Client: My nanobody covers a patch of helix, strand and loop on a Lactobacillus DUF2922 domain-containing protein.

Target: MAKNTKTTKTLRLTFLDTNNKKNSLTIMTAKPDMEEAEVRSAMTKIASANVFEKEGVGLYHAAQSAAYVERTVSDIFDDSAADKN

Starting nanobody: QVQLQESGGGTVQPGGSLKLSCSAAPENGGFGFIMGWFRQAPGQEREFVAGINLVFDTTYYADSVKGRFTISRDNAMNAVYLQMNSVKAEDTAVYYCAATWNLDGIRRRESYAYWGQGTQVTVSS

The predicted pose of the binder on its target:
């Protein structure tokens, strides 16, 4: 089997919900290398929209932190790639 | 719930210009995080034309329209526009406005949750 190694870079936005608990939102297609001000502006827009709620708790209420997260996956073995023929 | 209505379609000569509009009844401040325009010619699949990510203030275009079409927004009017310049016969299609709260996949039709009914654009000489 091929030595597949894949690296992805995603943006993790961490908010406090309306109960002051942490909730994270991951953006798979975010621009790389955004500066703090740009990311804070995006988080303000997400919080102001207030469209994500679970059982009366607004999930993305106040911005707390943001980070780029890089994941590298190197396959050892993967039977699911043997296609559904 | 987001209800989308396109307008501004019609007949235009090659090389001409046309401006399409998409309006929505806002829910808590807007149409979604991402707005897109797609088009479908007879016998073809619906294809991406242009999109705007309202959270990160970025715009995206299909290669076939880049440099000729411009997507823009007007938050005061809850509207998104597609300015079509230097139109060609191959731009003839039904144009659909679409929206989603999903922040990923701006070019992918299946990422969009809300669709308008479409407006016909016909480029004829």
């Amino acid at each position: 089997m091929a030595k597949n190694t894949k690296t992805t870079k995603t943006l993790r936005l961490t908010f406090l919900d309306t109960n002051n608990k942490k909730n994270s939102l991951t953006i798979m297609t975010a621009k790389p290398d955004m500066e703090e001000a740009e990311v804070r502006s995006a988080m303000t827009k997400i919080a102001s929209a207030n469209v994500f709620e679970k059982e009366g708790v607004g999930l993305y209420h106040a911005a707390q932190s943001a980070a780029y997260v890089e994941r590298t996956v190197s396959d050892i073995f993967d039977d699911s790639a043997a296609d559904k023929n | 719930q987001v209800q989308l209505q396109e307008s501004g379609g019609g007949t235009v000569q090659p090389g001409g210009s046309l401006k399409l509009s998409c309006s929505a009844a806002p829910e808590n401040g807007g149409f979604g995080f991402i707005m897109g325009w797609f088009r479908q010619a007879p016998g073809q699949e619906r294809e991406f034309v242009a999109g705007i990510n309202l959270v990160f203030d970025t715009t995206y275009y299909a290669d076939s329209v880049k440099g000729r079409f411009t997507i823009s927004r007007d938050n005061a009017m809850n509207a998104v526009y597609l300015q079509m310049n230097s139109v060609k016969a191959e731009d003839t299609a039904v144009y659909y406005c679409a929206a989603t709260w999903n922040l990923d996949g701006i070019r992918r039709r299946e990422s969009y949750a809300y669709w308008g009914q479409g407006t016909q654009v016909t480029v004829s000489s």

Consultant: The structures and binding outcomes here all come from computation, not experiment. Numbering is sequential along each chain, without an antibody scheme. Each trial makes replacements in the template, the best binder so far.

Client: I'm planning to introduce Trp101→Phe and Asp104→Ser. What happens to binding?

Consultant: Predicted binding decreases sharply. In the template's CDR3, Trp101 rests on target Val51, while Asp104 hydrogen-bonds to target Met28 and Thr29. Smaller side chains may not reach, but the variant has no reliable pose to check.

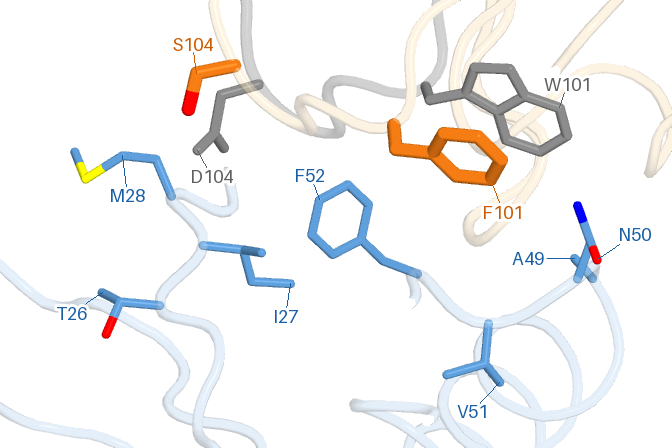
Trp101→Phe and Asp104→Ser near target Val51 and Met28, with old side chains gray, new ones orange and target residues blue. Here and below, any dashes link polar atoms that lie close in one sampled model; the text goes by what most predictions agree on, which may be fewer bonds.

Client: Do Phe33→Leu and Leu54→Ile reduce affinity?

Consultant: Yes, greatly, in the prediction, and the pose becomes uncertain. CDR1's Phe33 covers target Ile46, Ala49 and Phe52, a hydrophobic patch that leucine may fill less well. CDR2's Leu54 has a backbone hydrogen bond with target Lys45.

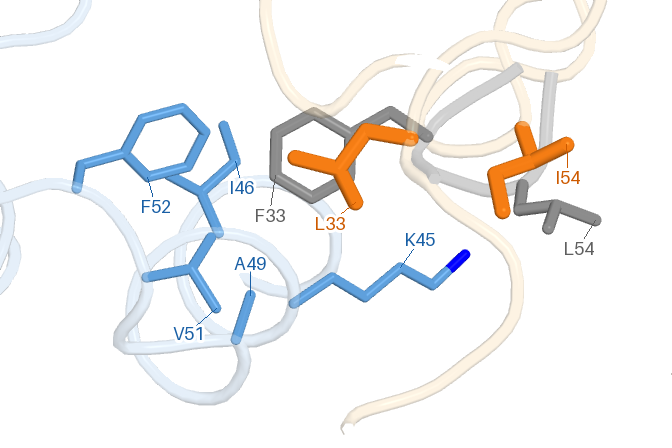
Phe33→Leu and Leu54→Ile near target Lys45, Ile46 and Phe52.

Client: If you tried Trp101→Met and Gly105→Asp, what would you anticipate?

Consultant: A steep predicted decline, without a dependable pose. Methionine gives up the ring against target Val51, and aspartate adds charge where glycine only grazes target Thr29. Either could matter.

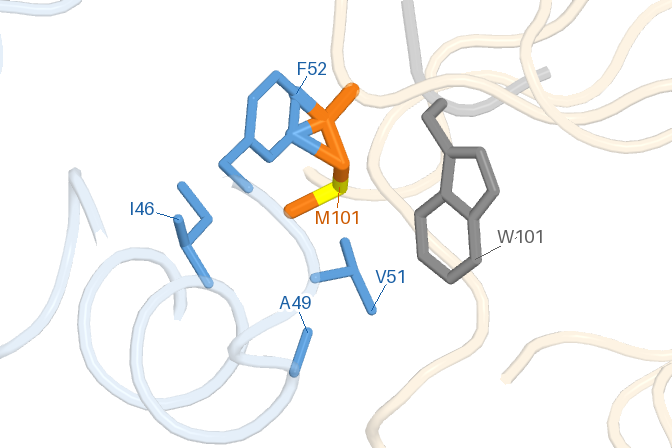
Trp101→Met near target Val51 and Phe52.

Client: How would you describe the impact of Leu54→Tyr, Val55→Lys and Phe56→Tyr?

Consultant: Strongly negative, most likely, with no settled pose. Val55 lies against target Ala42 and Ile46, and Phe56 nestles among target Leu11, Ile27, Met34 and Ala42. A charge and a hydroxyl plausibly suit these greasy surfaces poorly.

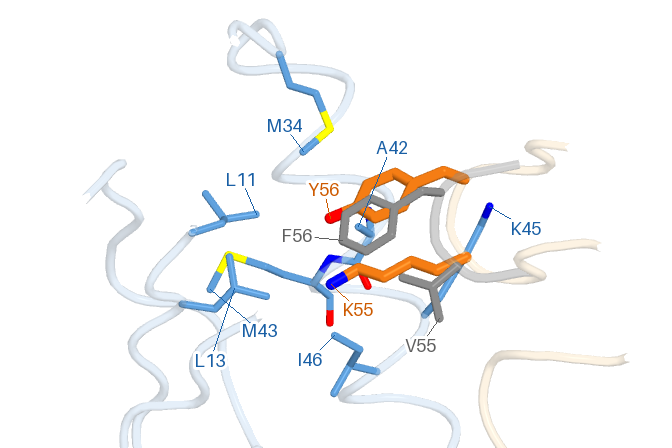
Val55→Lys and Phe56→Tyr, overlaid on the template's pose, near target Met34, Ala42 and Lys45.

Client: If we make Phe56→Ile and Asp57→Glu, do we lose affinity?

Consultant: Yes, predicted affinity falls far, and placement is unclear. Isoleucine removes the ring from the hydrophobic pocket. Glutamate keeps the charge behind Asp57's salt bridge with target Lys45, but its length may alter the geometry.

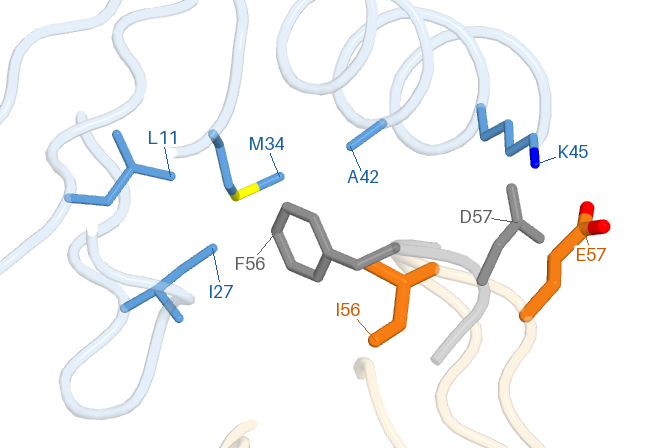
Phe56→Ile and Asp57→Glu near target Ile27, Met34 and Lys45.

Client: Is Phe56→Tyr with Gly105→Asn worth synthesizing for tighter binding?

Consultant: No, it is predicted to bind far worse, with no trustworthy pose. Burying a hydroxyl near target Leu11 and Met34 could be costly, though asparagine beside target Thr29 may contribute.

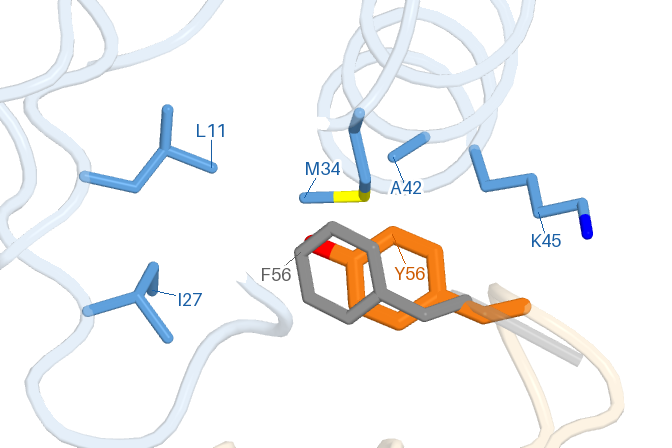
Phe56→Tyr, overlaid on the template's pose, near target Leu11 and Met34.

Client: Suppose I introduce Leu54→Gln and Gly105→Tyr. What happens?

Consultant: Predicted binding increases. Gln54 keeps the backbone hydrogen bond with target Lys45. Where glycine hardly touches, Tyr105 lies against target Met28 and Thr29 and makes a backbone hydrogen bond with Thr29. That added contact is a plausible cause, though neither replacement is tested alone. Both enter the template.

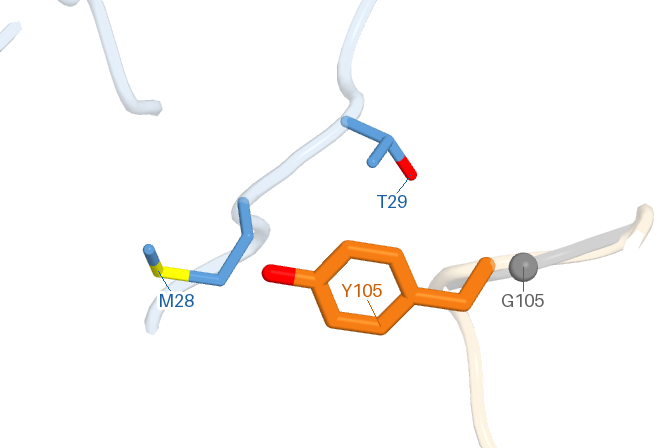
Gly105→Tyr beside target Met28 and Thr29.

Client: Do Phe33→Met, Gln54→Arg and Asp57→Gln reduce affinity?

Consultant: Yes, predicted affinity drops heavily, and the pose is unresolved. Glutamine cannot keep the salt bridge with target Lys45, arginine may repel that lysine, and methionine removes the ring over target Ile46 and Phe52.

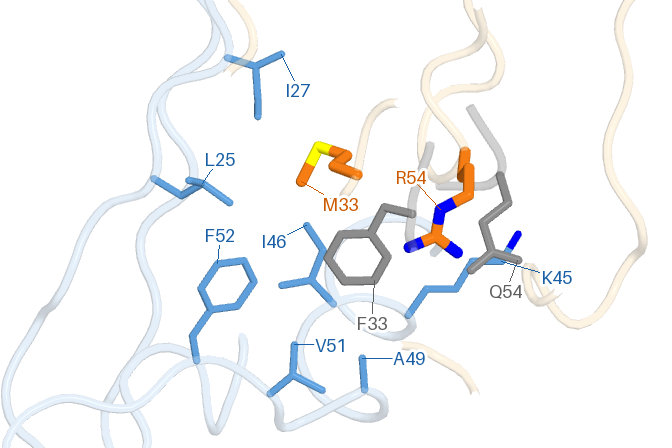
Phe33→Met and Gln54→Arg near target Lys45, Ile46 and Phe52.

Client: What would you anticipate from Gln54→Leu, Trp101→Tyr and Tyr105→Gly?

Consultant: A predicted decline. Tyr101 touches target Phe52 as well as Val51, and binder Tyr60 gains a hydrogen bond to target Thr29's backbone. However, Leu54 only brushes target Lys45, and Gly105 loses hold of target Met28 and Thr29. Those losses seem to outweigh the gains.

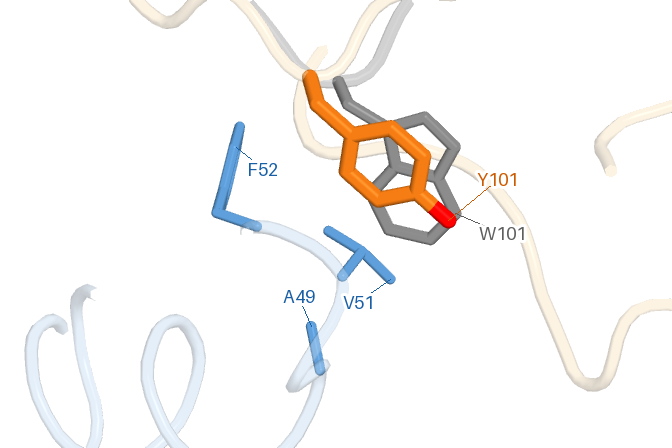
Trp101→Tyr near target Val51 and Phe52.

Client: What is the impact of Phe56→Tyr, Asp104→Arg and Tyr105→Gln?

Consultant: Very negative, most likely, with no credible pose. Besides adding a hydroxyl in the pocket, this changes both residues gripping target Met28 and Thr29. Arginine cannot accept hydrogen bonds as aspartate does.

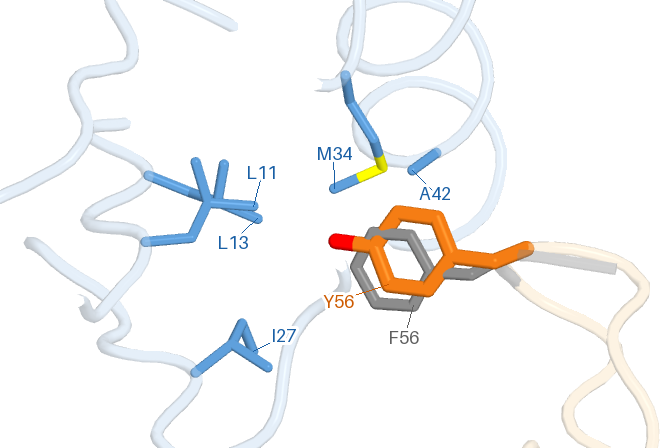
Phe56→Tyr, overlaid on the template's pose, near target Leu11, Ile27 and Met34.

Client: With Phe56→Ile and Asp104→Leu, do we lose affinity?

Consultant: Yes, a great deal by prediction, and the binder cannot be placed confidently. Leucine's side chain offers no hydrogen bonds to target Met28 or Thr29, and isoleucine may underfill the pocket.

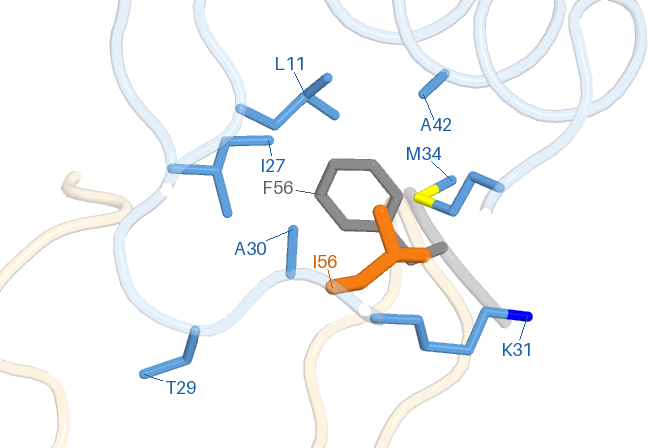
Phe56→Ile near target Leu11, Ile27 and Met34.

Client: Is Asp104→Gly with Tyr105→Phe worth making?

Consultant: No, it probably binds much worse. Gly104 loses aspartate's hydrogen bonds and only skims target Thr29. Phe105 still meets Thr29, but without the backbone hydrogen bond or the contact with target Met28. A ring at 105 seems insufficient to hold this loop alone.

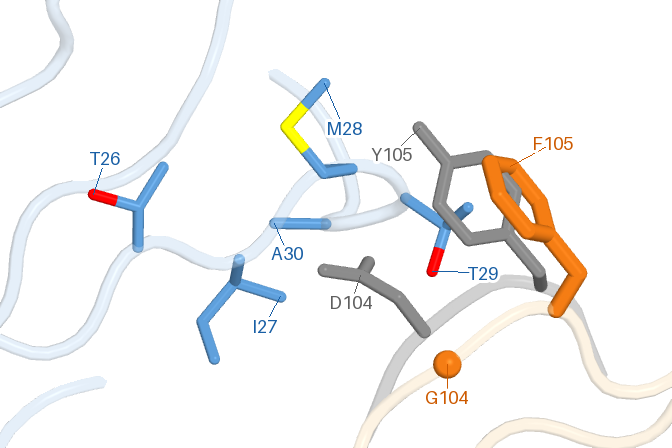
Asp104→Gly and Tyr105→Phe near target Met28 and Thr29.

Client: I'm considering Val55→Tyr and Thr58→Asp. What happens to binding?

Consultant: Predicted binding decreases greatly, leaving no firm pose. Tyrosine may crowd target Ala42 and Ile46, where valine fits. Thr58 leans on target Lys31, which aspartate could attract, but no benefit shows in this pairing.

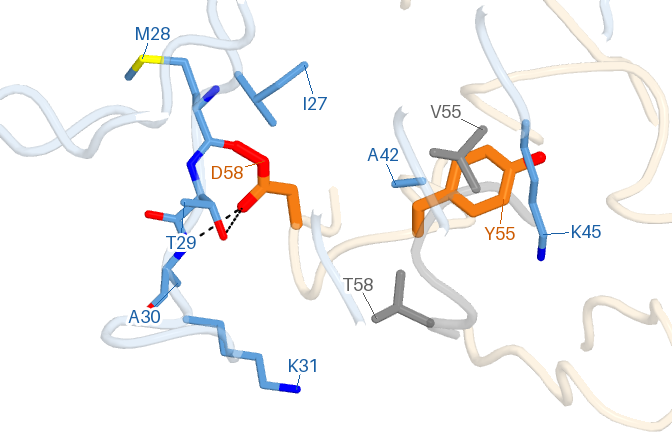
Val55→Tyr and Thr58→Asp near target Ala42 and Lys31.

Client: Do Phe33→Ile and Tyr105→Ala reduce affinity?

Consultant: Yes, severely in the prediction, and the pose is doubtful. Rings disappear from over target Ile46 and Phe52 and from beside target Met28, probably leaving less surface buried.

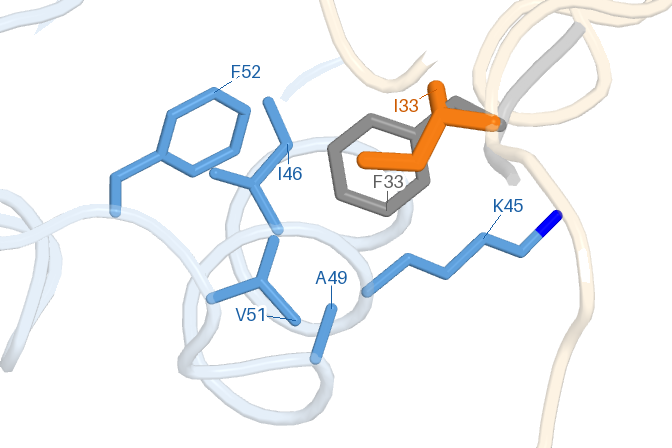
Phe33→Ile near target Ile46, Ala49 and Phe52.

Client: If you tried Val55→Ile and Phe56→Ser, what would you expect?

Consultant: A large predicted decline, with no convincing pose. Isoleucine is a modest enlargement against target Ala42, so I suspect small, polar serine more, since it would leave the hydrophobic pocket mostly empty.

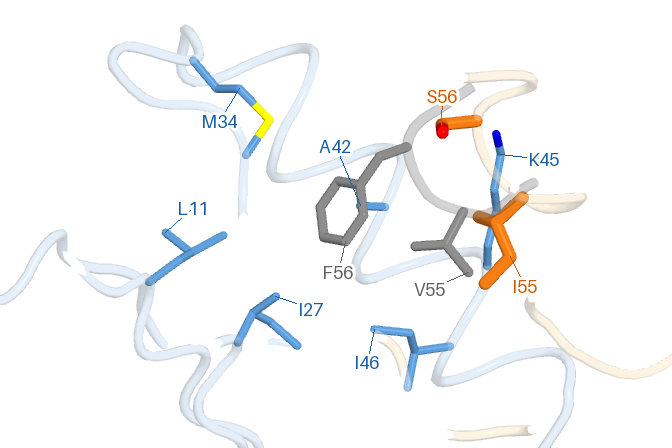
Val55→Ile and Phe56→Ser, overlaid on the template's pose, near target Met34, Ala42 and Ile46.

Client: How would you describe Phe56→Leu with Thr58→Leu?

Consultant: Strongly negative, most likely. Leu58 keeps contact with target Lys31. Leu56 touches target Ile27, Ala30 and Met34 but misses Leu11 and Ala42, suggesting a shallower fit. Binder Tyr105 also lets go of target Thr29.

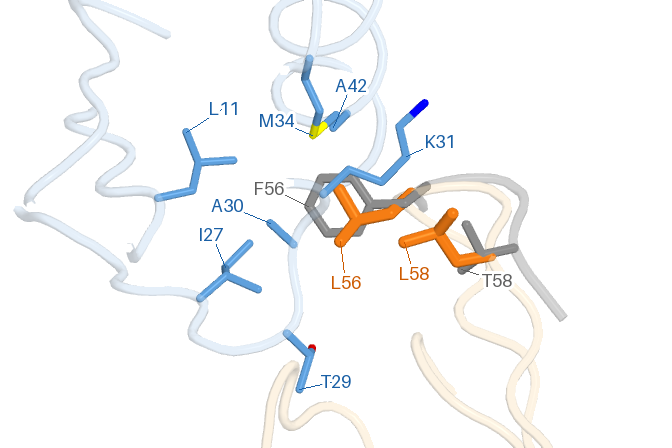
Phe56→Leu and Thr58→Leu near target Ile27, Lys31 and Met34.

Client: If we make Phe56→Leu and Asp104→Asn, do we lose affinity?

Consultant: Yes, predicted affinity falls steeply. Leu56 again misses target Leu11 and Ala42. Asn104 hydrogen-bonds to the backbone of target Thr26 and Met28, but both it and Tyr105 lose Thr29. That Tyr105 loss recurs with Leu56, hinting that the pocket helps position CDR3.

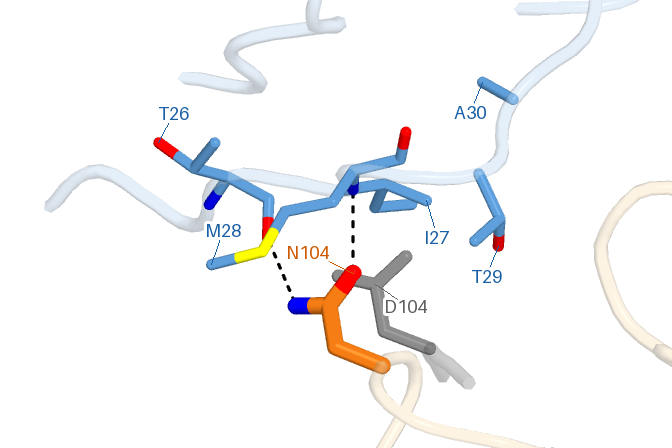
Asp104→Asn near target Thr26, Met28 and Thr29.

Client: Is Phe56→Leu with Asp104→Thr worth synthesizing?

Consultant: No, it probably binds far worse, and its pose is unreliable. Leucine may again underfill the pocket, while threonine lacks the carboxylate that engages target Met28 and Thr29.

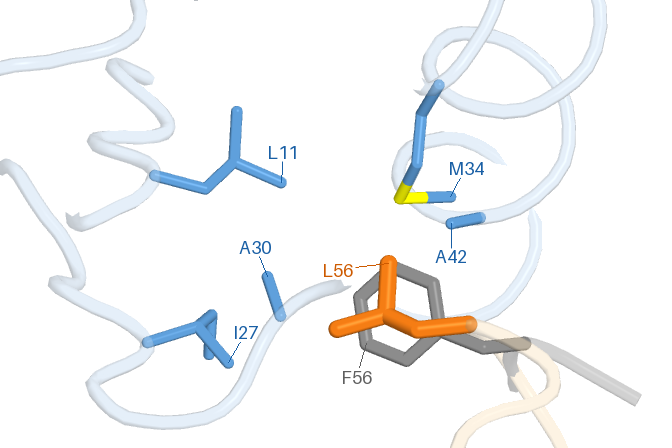
Phe56→Leu near target Leu11, Ile27 and Met34.

Client: I'm planning Gly32→Pro, Ile34→Val and Thr59→Ile. What happens to binding?

Consultant: Predicted binding increases, and all of these join the template. None of these CDR1 and CDR2 positions steadily touches the target before or after, so contacts don't explain the gain. Proline might stiffen the loop beside binder Phe33, but that is conjecture.

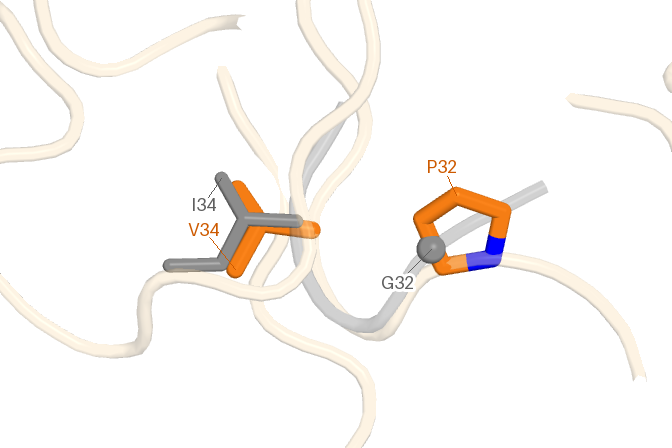
Gly32→Pro and Ile34→Val, with no target residue close enough to draw.

Client: Which design is best overall?

Consultant: The one carrying Gly32→Pro, Ile34→Val, Leu54→Gln, Thr59→Ile and Gly105→Tyr. It is predicted to bind far better than the start, with a moderately confident interface.

Final nanobody: QVQLQESGGGTVQPGGSLKLSCSAAPENGGFPFVMGWFRQAPGQEREFVAGINQVFDTIYYADSVKGRFTISRDNAMNAVYLQMNSVKAEDTAVYYCAATWNLDYIRRRESYAYWGQGTQVTVSS

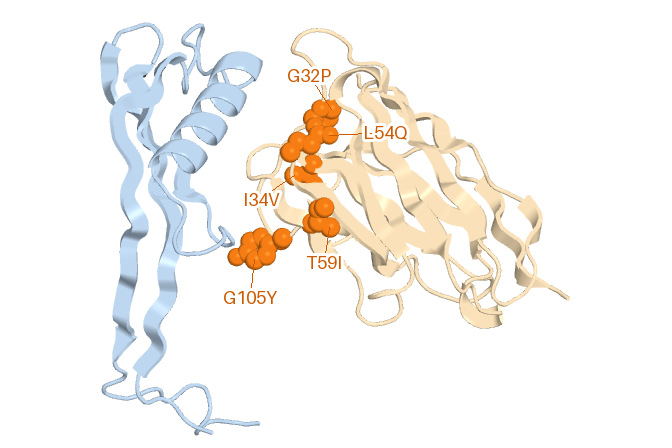
The final complex, with the target pale blue, the binder pale orange and side chains that differ from the start as orange spheres.

Client: What does this target want from a binder?

Consultant: The predictions favor hydrophobic coverage flanked by polar anchors. That means Phe56 in the target's Leu11, Ile27, Met34 and Ala42 pocket, and Phe33 over target Ile46, Ala49 and Phe52. Compact Val55, Leu103 against target Ile27 and Ile46, and Trp101 on target Val51 complete the cover. Asp57 pairs with target Lys45, while Asp104's carboxylate and Tyr105's ring hold the target's Met28 and Thr29 loop.

They disfavor smaller or more polar side chains at 56, losing the ring at 33, bulk or charge at 55, and replacing either aspartate. Since replacements always come in groups, each of these preferences is an inference.